Scientist: The target is an archaeal HicB-like antitoxin of toxin-antitoxin system domain-containing protein: MELQLTAVLRKEDVGGYSSVCPELEVASQGETVDEAIENLKEATELYLEGAKELGVLNEKLSEAGIEIKEGCVRKSPVLTTPIHAVMPA

The starting nanobody, numbered sequentially like the target, is: QVQLQESGGGLVQAGGSLRLSCAASGSSISNFLVDWDRQAPGKQRELVATITGGSATLYADSVKGRFTISRDNAKNTVYLQMNSLKPEDTAVYYCNAKLKRASTGRQDYWGQGTQVTVSS

Predicted starting complex, target first:
Amino acid sequence: MELQLTAVLRKEDVGGYSSVCPELEVASQGETVDEAIENLKEATELYLEGAKELGVLNEKLSEAGIEIKEGCVRKSPVLTTPIHAVMPA
Amino acid sequence: QVQLQESGGGLVQAGGSLRLSCAASGSSISNFLVDWDRQAPGKQRELVATITGGSATLYADSVKGRFTISRDNAKNTVYLQMNSLKPEDTAVYYCNAKLKRASTGRQDYWGQGTQVTVSS
């Protein structure tokens, strides 16, 4: 079963990229975009493994707004959209 | 290669506090998921707490509210603050640093452990 989550990346001034999964608050980094995404995926998988081992997986998913129903994955609550903001004068 | 060294264990009376340290050398563990596990005599090793590269943490129900895991990446060190200790917390505590990569598989490093003994 796969869980669809969000990766948000930022290019860092010192080089490389930071990445975060806002649903679970797991973070990682990499030298390239692809590396930062892969590292985040792997960190997230380790986090979910730990949550299952501790018996808190459903609790953590529920806190993130994610419900699993009979093997089906519900949609992530995270939505992204650009916004327009006016710079101060 | 990463080497992990736990410290901060010892003998403490029930209700007391200890702070464990897991100092890493060889490479940075800032991207690693780091666990504290414990193993009491005759029992299986159990996961106690987890910290990721972000703010996400996990705790076993038996330690929630009493133990706090934290990370200082500048010192390449992970801590476990243990408050309100109970005799059932007596165990050898191990830190474990994990990194999983699809291309190269799983990296998994363990320290040698530090003894925590909580007397009545």

Colleague: All structures and binding outcomes here are computed predictions, with no measurements behind them.

Scientist: Should I prioritize R106H when choosing which binders to make?

Colleague: No, predicted binding falls. Arg106 in the binder's CDR3 forms a salt bridge with target Glu49, which the shorter, mostly neutral histidine probably cannot maintain, though this candidate has no reliable pose. The starting design remains the reference, the one we build on and compare against.

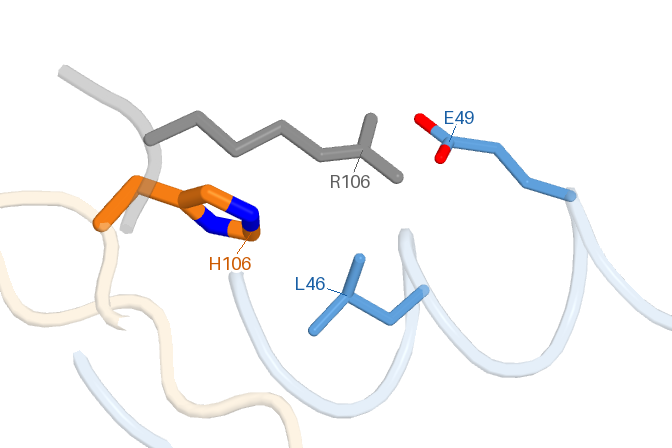
R106H near target Leu46 and Glu49, with the old side chain gray, the new one orange and target residues blue. Throughout, dashed lines are the polar contacts of just the one model drawn; the text goes by what most predictions agree on, which may be fewer bonds.

Scientist: Does F32Y+L33G+S55G+A56P help or hurt?

Colleague: It hurts predicted binding. In the reference, binder Leu33 rests against target Leu46 and Tyr47, while binder Ser55 and Ala56 hydrogen-bond to target Glu25. The new contacts are uncertain, and no single replacement can be blamed.

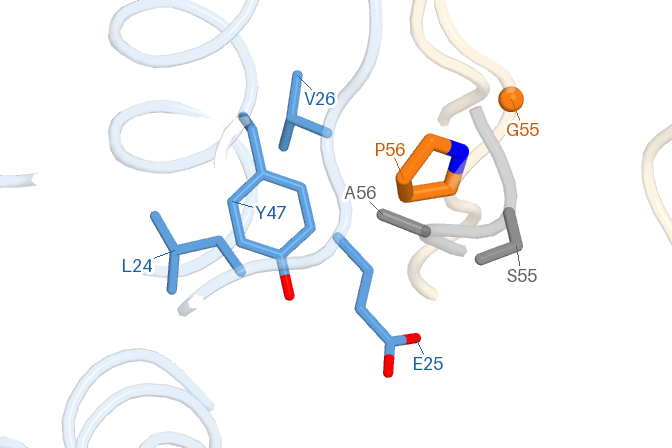
A56P and S55G near target Glu25, Val26 and Tyr47.

Scientist: With A56S, would the binder hold on more firmly?

Colleague: No, less firmly, by prediction. Ala56 in CDR2 sits against target Val26 and Tyr47. Serine's placement is unclear, but its hydroxyl may suit that nonpolar patch poorly.

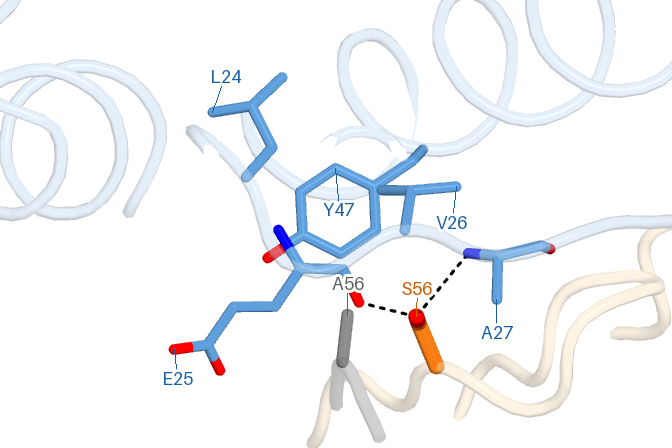
A56S near target Glu25, Val26 and Tyr47.

Scientist: Would G54S hurt the binder's grip?

Colleague: Yes, it is expected to weaken binding. Gly54 in CDR2 only grazes target Glu25 and Ala27, and the candidate cannot be placed reliably, so contacts explain little. The loop may need glycine's backbone freedom.

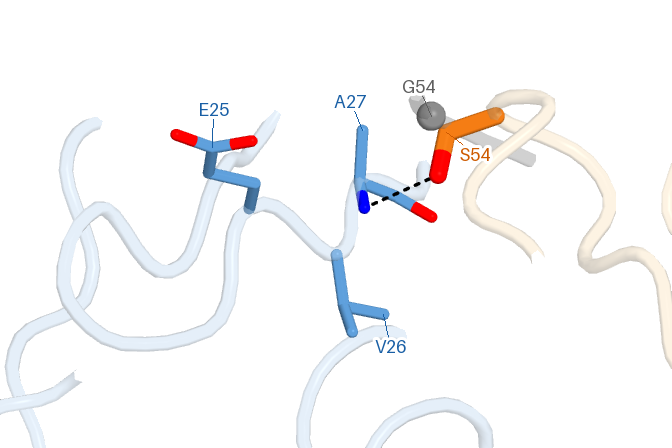
G54S near target Glu25, Val26 and Ala27.

Scientist: In short, what is the expected effect of L33Y?

Colleague: It is expected to diminish binding. Leu33 in CDR1 meets target Leu46 and Tyr47 on a helix. Tyrosine may be too bulky or polar there, although its position is unresolved.

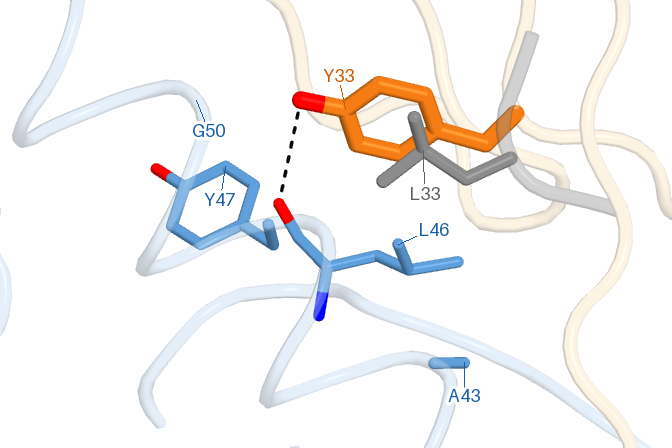
L33Y near target Ala43, Leu46 and Tyr47.

Scientist: Should I prioritize N31E+L33G+G53P+S55D?

Colleague: Yes, predicted binding rises, and this becomes the reference. Binder Pro53 now lies against target Ala43 and may stiffen CDR2, while binder Lys100 and Arg101 gain salt bridges to target Glu49 and Glu42, respectively.

There are costs: the binder loses hydrogen bonds to target Glu25, its contact with target Gln29 and most packing at position 33, and its Asp37 approaches the like-charged target Glu53. No one replacement can take the credit.

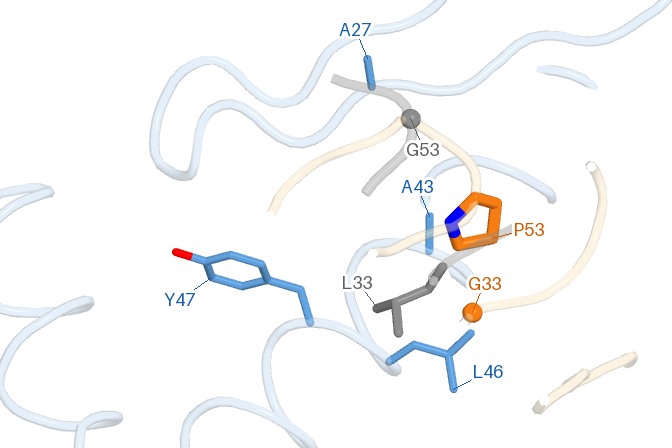
L33G and G53P near target Ala27, Ala43, Leu46 and Tyr47.

Scientist: Does F32Y+G33L+G54N+K100Y help or hurt?

Colleague: It hurts badly in the prediction, leaving no dependable pose. Binder Lys100 pairs with target Glu45 and Glu49 in the reference, and tyrosine cannot supply that charge. That loss may contribute, as may giving up binder Gly54.

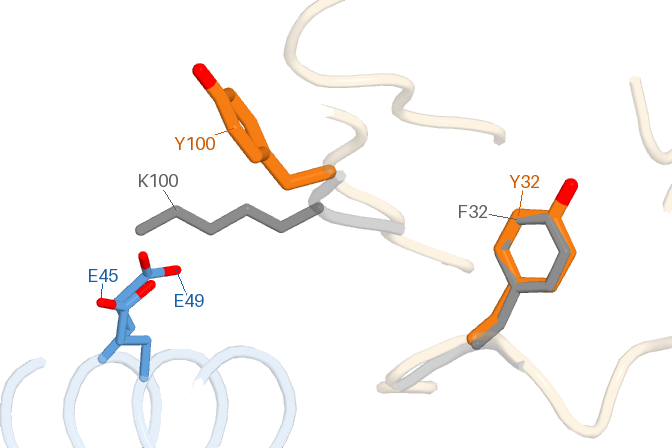
K100Y and F32Y, laid onto the reference's pose, with target Glu45 and Glu49.

Scientist: With G54I+L58I+K100N+R106Q, would the binder hold on more firmly?

Colleague: No, the predicted hold is far weaker. The binder gives up two positive charges facing target Glu45 and Glu49, and reshapes its Leu58, which contacts target Tyr47, Gly50, Ala51 and Lys60. Either could matter, but the new arrangement is uncertain.

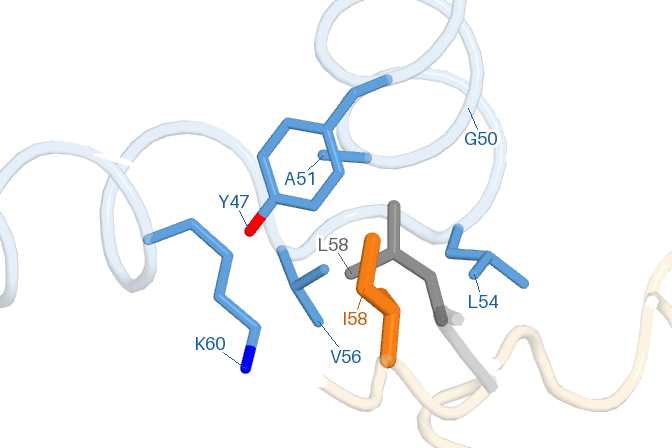
L58I near target Tyr47, Gly50, Ala51 and Lys60.

Scientist: Would A56P alone hurt the grip?

Colleague: No, it improves the predicted grip and joins the reference. Binder Pro56 keeps alanine's contacts with target Val26 and Tyr47 and adds target Glu25. Binder Pro53 trades its packing against target Ala43 for a backbone hydrogen bond with target Ala27, and binder Glu31 hydrogen-bonds to target Ser28. The like-charge contact with target Glu53 also disappears.

Proline may settle CDR2 against the target's strand. It appeared earlier in a losing combination, so a group's outcome need not apply to each member.

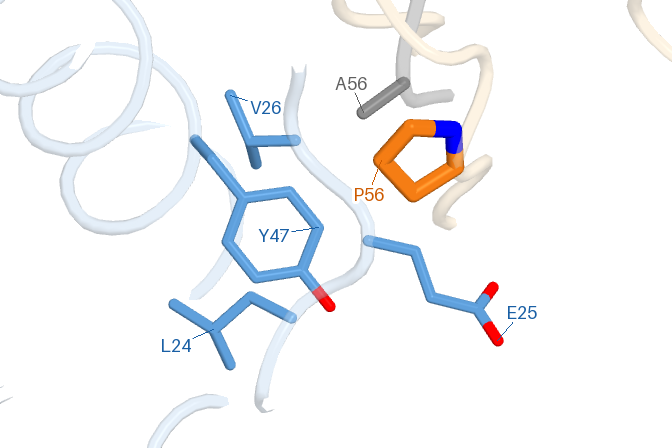
A56P near target Glu25, Val26 and Tyr47.

Scientist: What effect should I expect from P53I+L58D?

Colleague: Binding is expected to diminish sharply, with no trustworthy pose. Aspartate at binder position 58 would put a charge against target Tyr47 and Ala51, while losing binder Pro53 may unsettle the backbone bond to target Ala27.

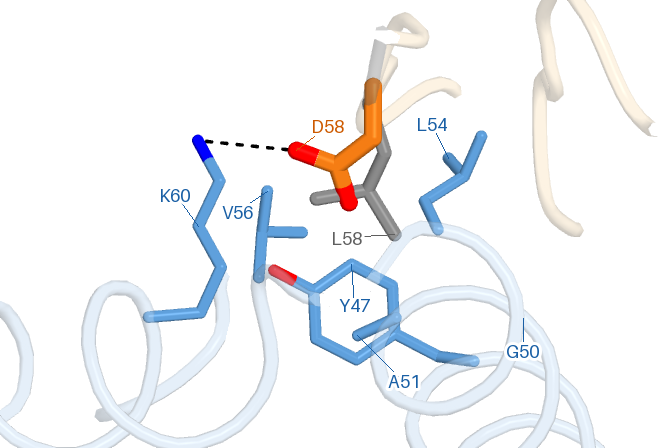
L58D near target Tyr47, Ala51 and Lys60.

Scientist: Is T52L+G54R+P56N+L99Y one to prioritize?

Colleague: No, predicted binding falls steeply. Binder Thr52 and Pro56 both nestle against target Val26 and Tyr47. Larger CDR2 side chains may crowd that region just as proline's constraint is lost, though the candidate's contacts are unresolved.

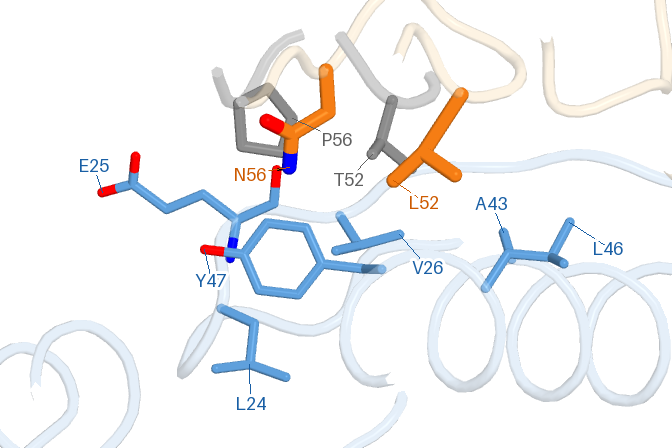
P56N and T52L near target Glu25, Val26 and Tyr47.

Scientist: Does G33L+T52A help or hurt?

Colleague: It helps predicted binding, and both replacements enter the reference. Binder Leu33 regains target Leu46 and Tyr47, where glycine made no lasting contact. Binder Ala52 keeps target Tyr47 but releases Val26, and binder Asp61 moves near the like-charged target Glu59. Restored hydrophobic packing plausibly drives the gain, but neither replacement is tested alone.

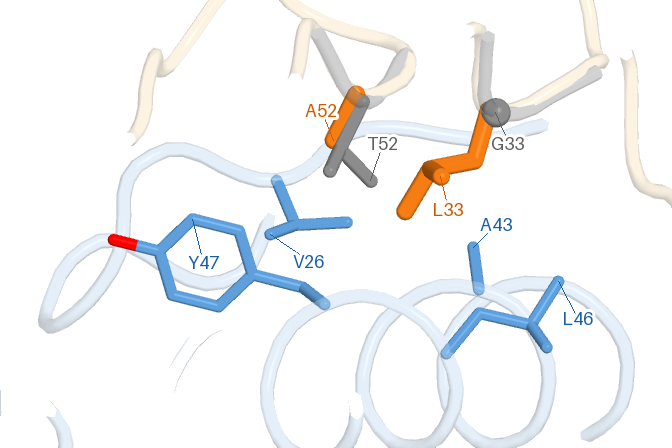
T52A and G33L near target Val26, Leu46 and Tyr47.

Scientist: Would P56K give a firmer hold?

Colleague: No, the modelled hold is weaker. Binder Lys56 gains a salt bridge with target Glu25 but loses target Val26, and binder Ala52 comes away from target Tyr47. Proline's packing and rigidity seem worth more than the added charge pair.

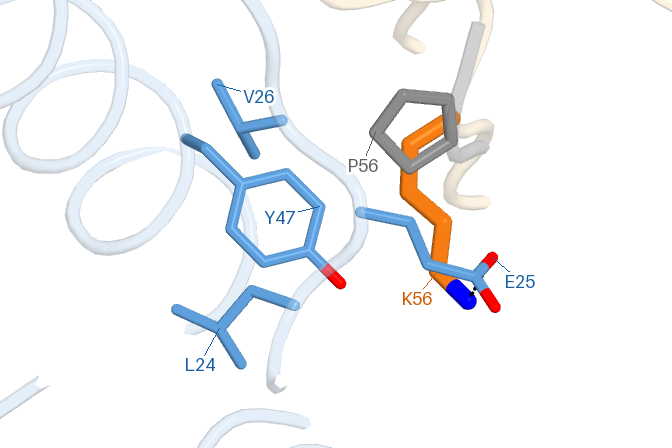
P56K near target Glu25, Val26 and Tyr47.

Scientist: Would E31S+A52L+L99F+R101N hurt the grip?

Colleague: Yes, it greatly weakens predicted binding. It replaces binder Glu31 and Arg101, which hydrogen-bond to target Ser28 and Asn39, respectively, and binder Leu52 may crowd target Tyr47. Without a credible pose, the cause stays open.

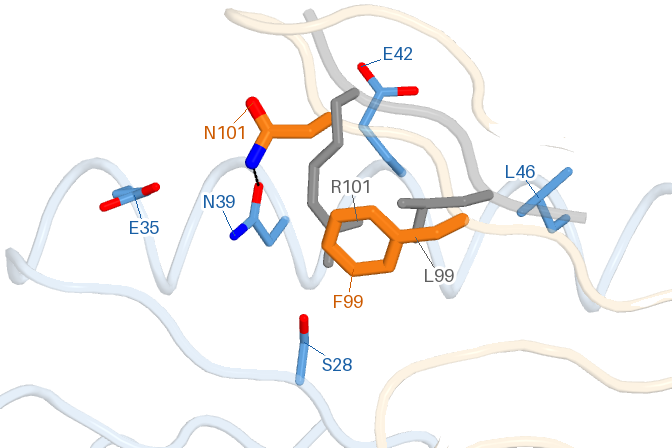
R101N and L99F near target Ser28, Asn39 and Leu46.

Scientist: Briefly, what is expected of A52I+K100R+R101L+R106L?

Colleague: It is expected to diminish binding greatly, and the binder's placement is uncertain. Leucines cannot reproduce the side-chain bonds from binder Arg101 to target Asn39 or from binder Arg106 to target Glu49. Extra bulk at binder position 52 may also count.

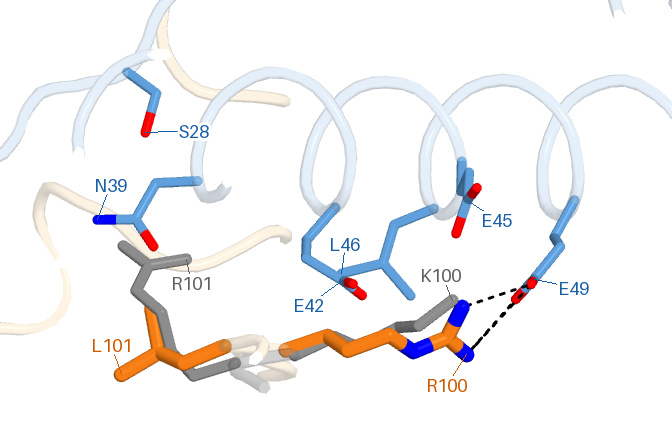
K100R and R101L near target Asn39, Glu42, Glu45 and Glu49.

Scientist: Should I prioritize T50E+G54Y+Y59T+R106N?

Colleague: No, computed binding drops heavily. Binder Thr50, Gly54 and Tyr59 only brush the target, whereas binder Arg106 pairs with target Glu49. No clear pose emerges, but single replacements at binder positions 54 and 106 already suggest that both are sensitive.

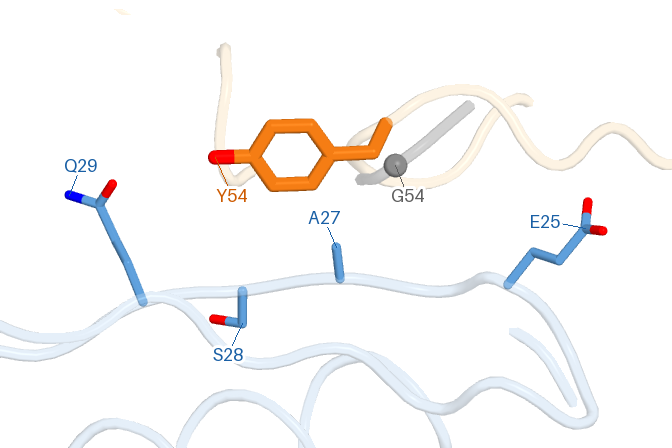
G54Y near target Glu25, Ala27, Ser28 and Gln29.

Scientist: Does L33F+Y59F+R101W+A102D help or hurt?

Colleague: It hurts predicted binding severely, despite new packing. Binder Phe33 adds target Ala43, and binder Trp101 spreads over target Ser28, Gln29 and Asn39. However, hydrogen bonds to target Ser28 and Asn39 vanish, as does binder Ala52's contact with target Tyr47. Making CDR3 less positive beside an acidic helix may also be costly.

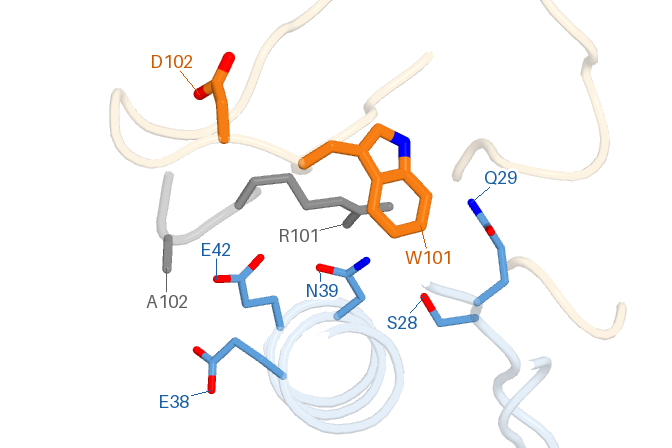
R101W and A102D near target Ser28, Gln29, Glu38, Asn39 and Glu42.

Scientist: Which design comes out best overall?

Colleague: The reference carrying N31E+T52A+G53P+S55D+A56P, with its Leu33 restored. It has a confidently modelled interface and is predicted to bind far better than the start: QVQLQESGGGLVQAGGSLRLSCAASGSSISEFLVDWDRQAPGKQRELVATIAPGDPTLYADSVKGRFTISRDNAKNTVYLQMNSLKPEDTAVYYCNAKLKRASTGRQDYWGQGTQVTVSS

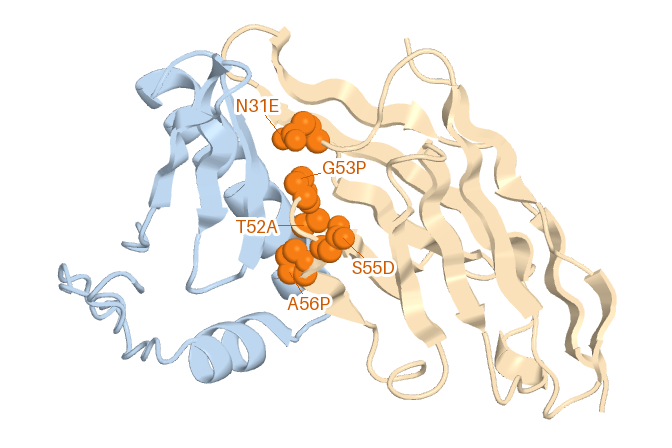
The final complex, with the target pale blue, the binder pale orange and side chains that differ from the start as orange spheres.

Scientist: What does this target want from a binder?

Colleague: The predictions favor nonpolar side chains around target Tyr47: leucines at binder positions 33 and 58, a small residue at 52 and proline at 56. Framework Leu47 extends the packing to target Glu53 and Leu54. Along the target's strand, they favor binder Pro53 bonding through its backbone to target Ala27, glycine kept at binder position 54, and binder Glu31 reaching target Ser28. Of the retained replacements, only A56P shows its benefit in isolation.

They also favor positive partners for the acidic helices: binder Lys100, Arg106 and Lys64 for target Glu45, Glu49 and Glu59, respectively, with binder Arg101 hydrogen-bonding to target Asn39. They argue against Tyr33, Ser54, Ser56, Lys56 or His106 in the binder. Less certainly, since the evidence comes from combinations, they disfavor bulk at binder position 52, a negative charge at 58 and stripping several positive charges from CDR3.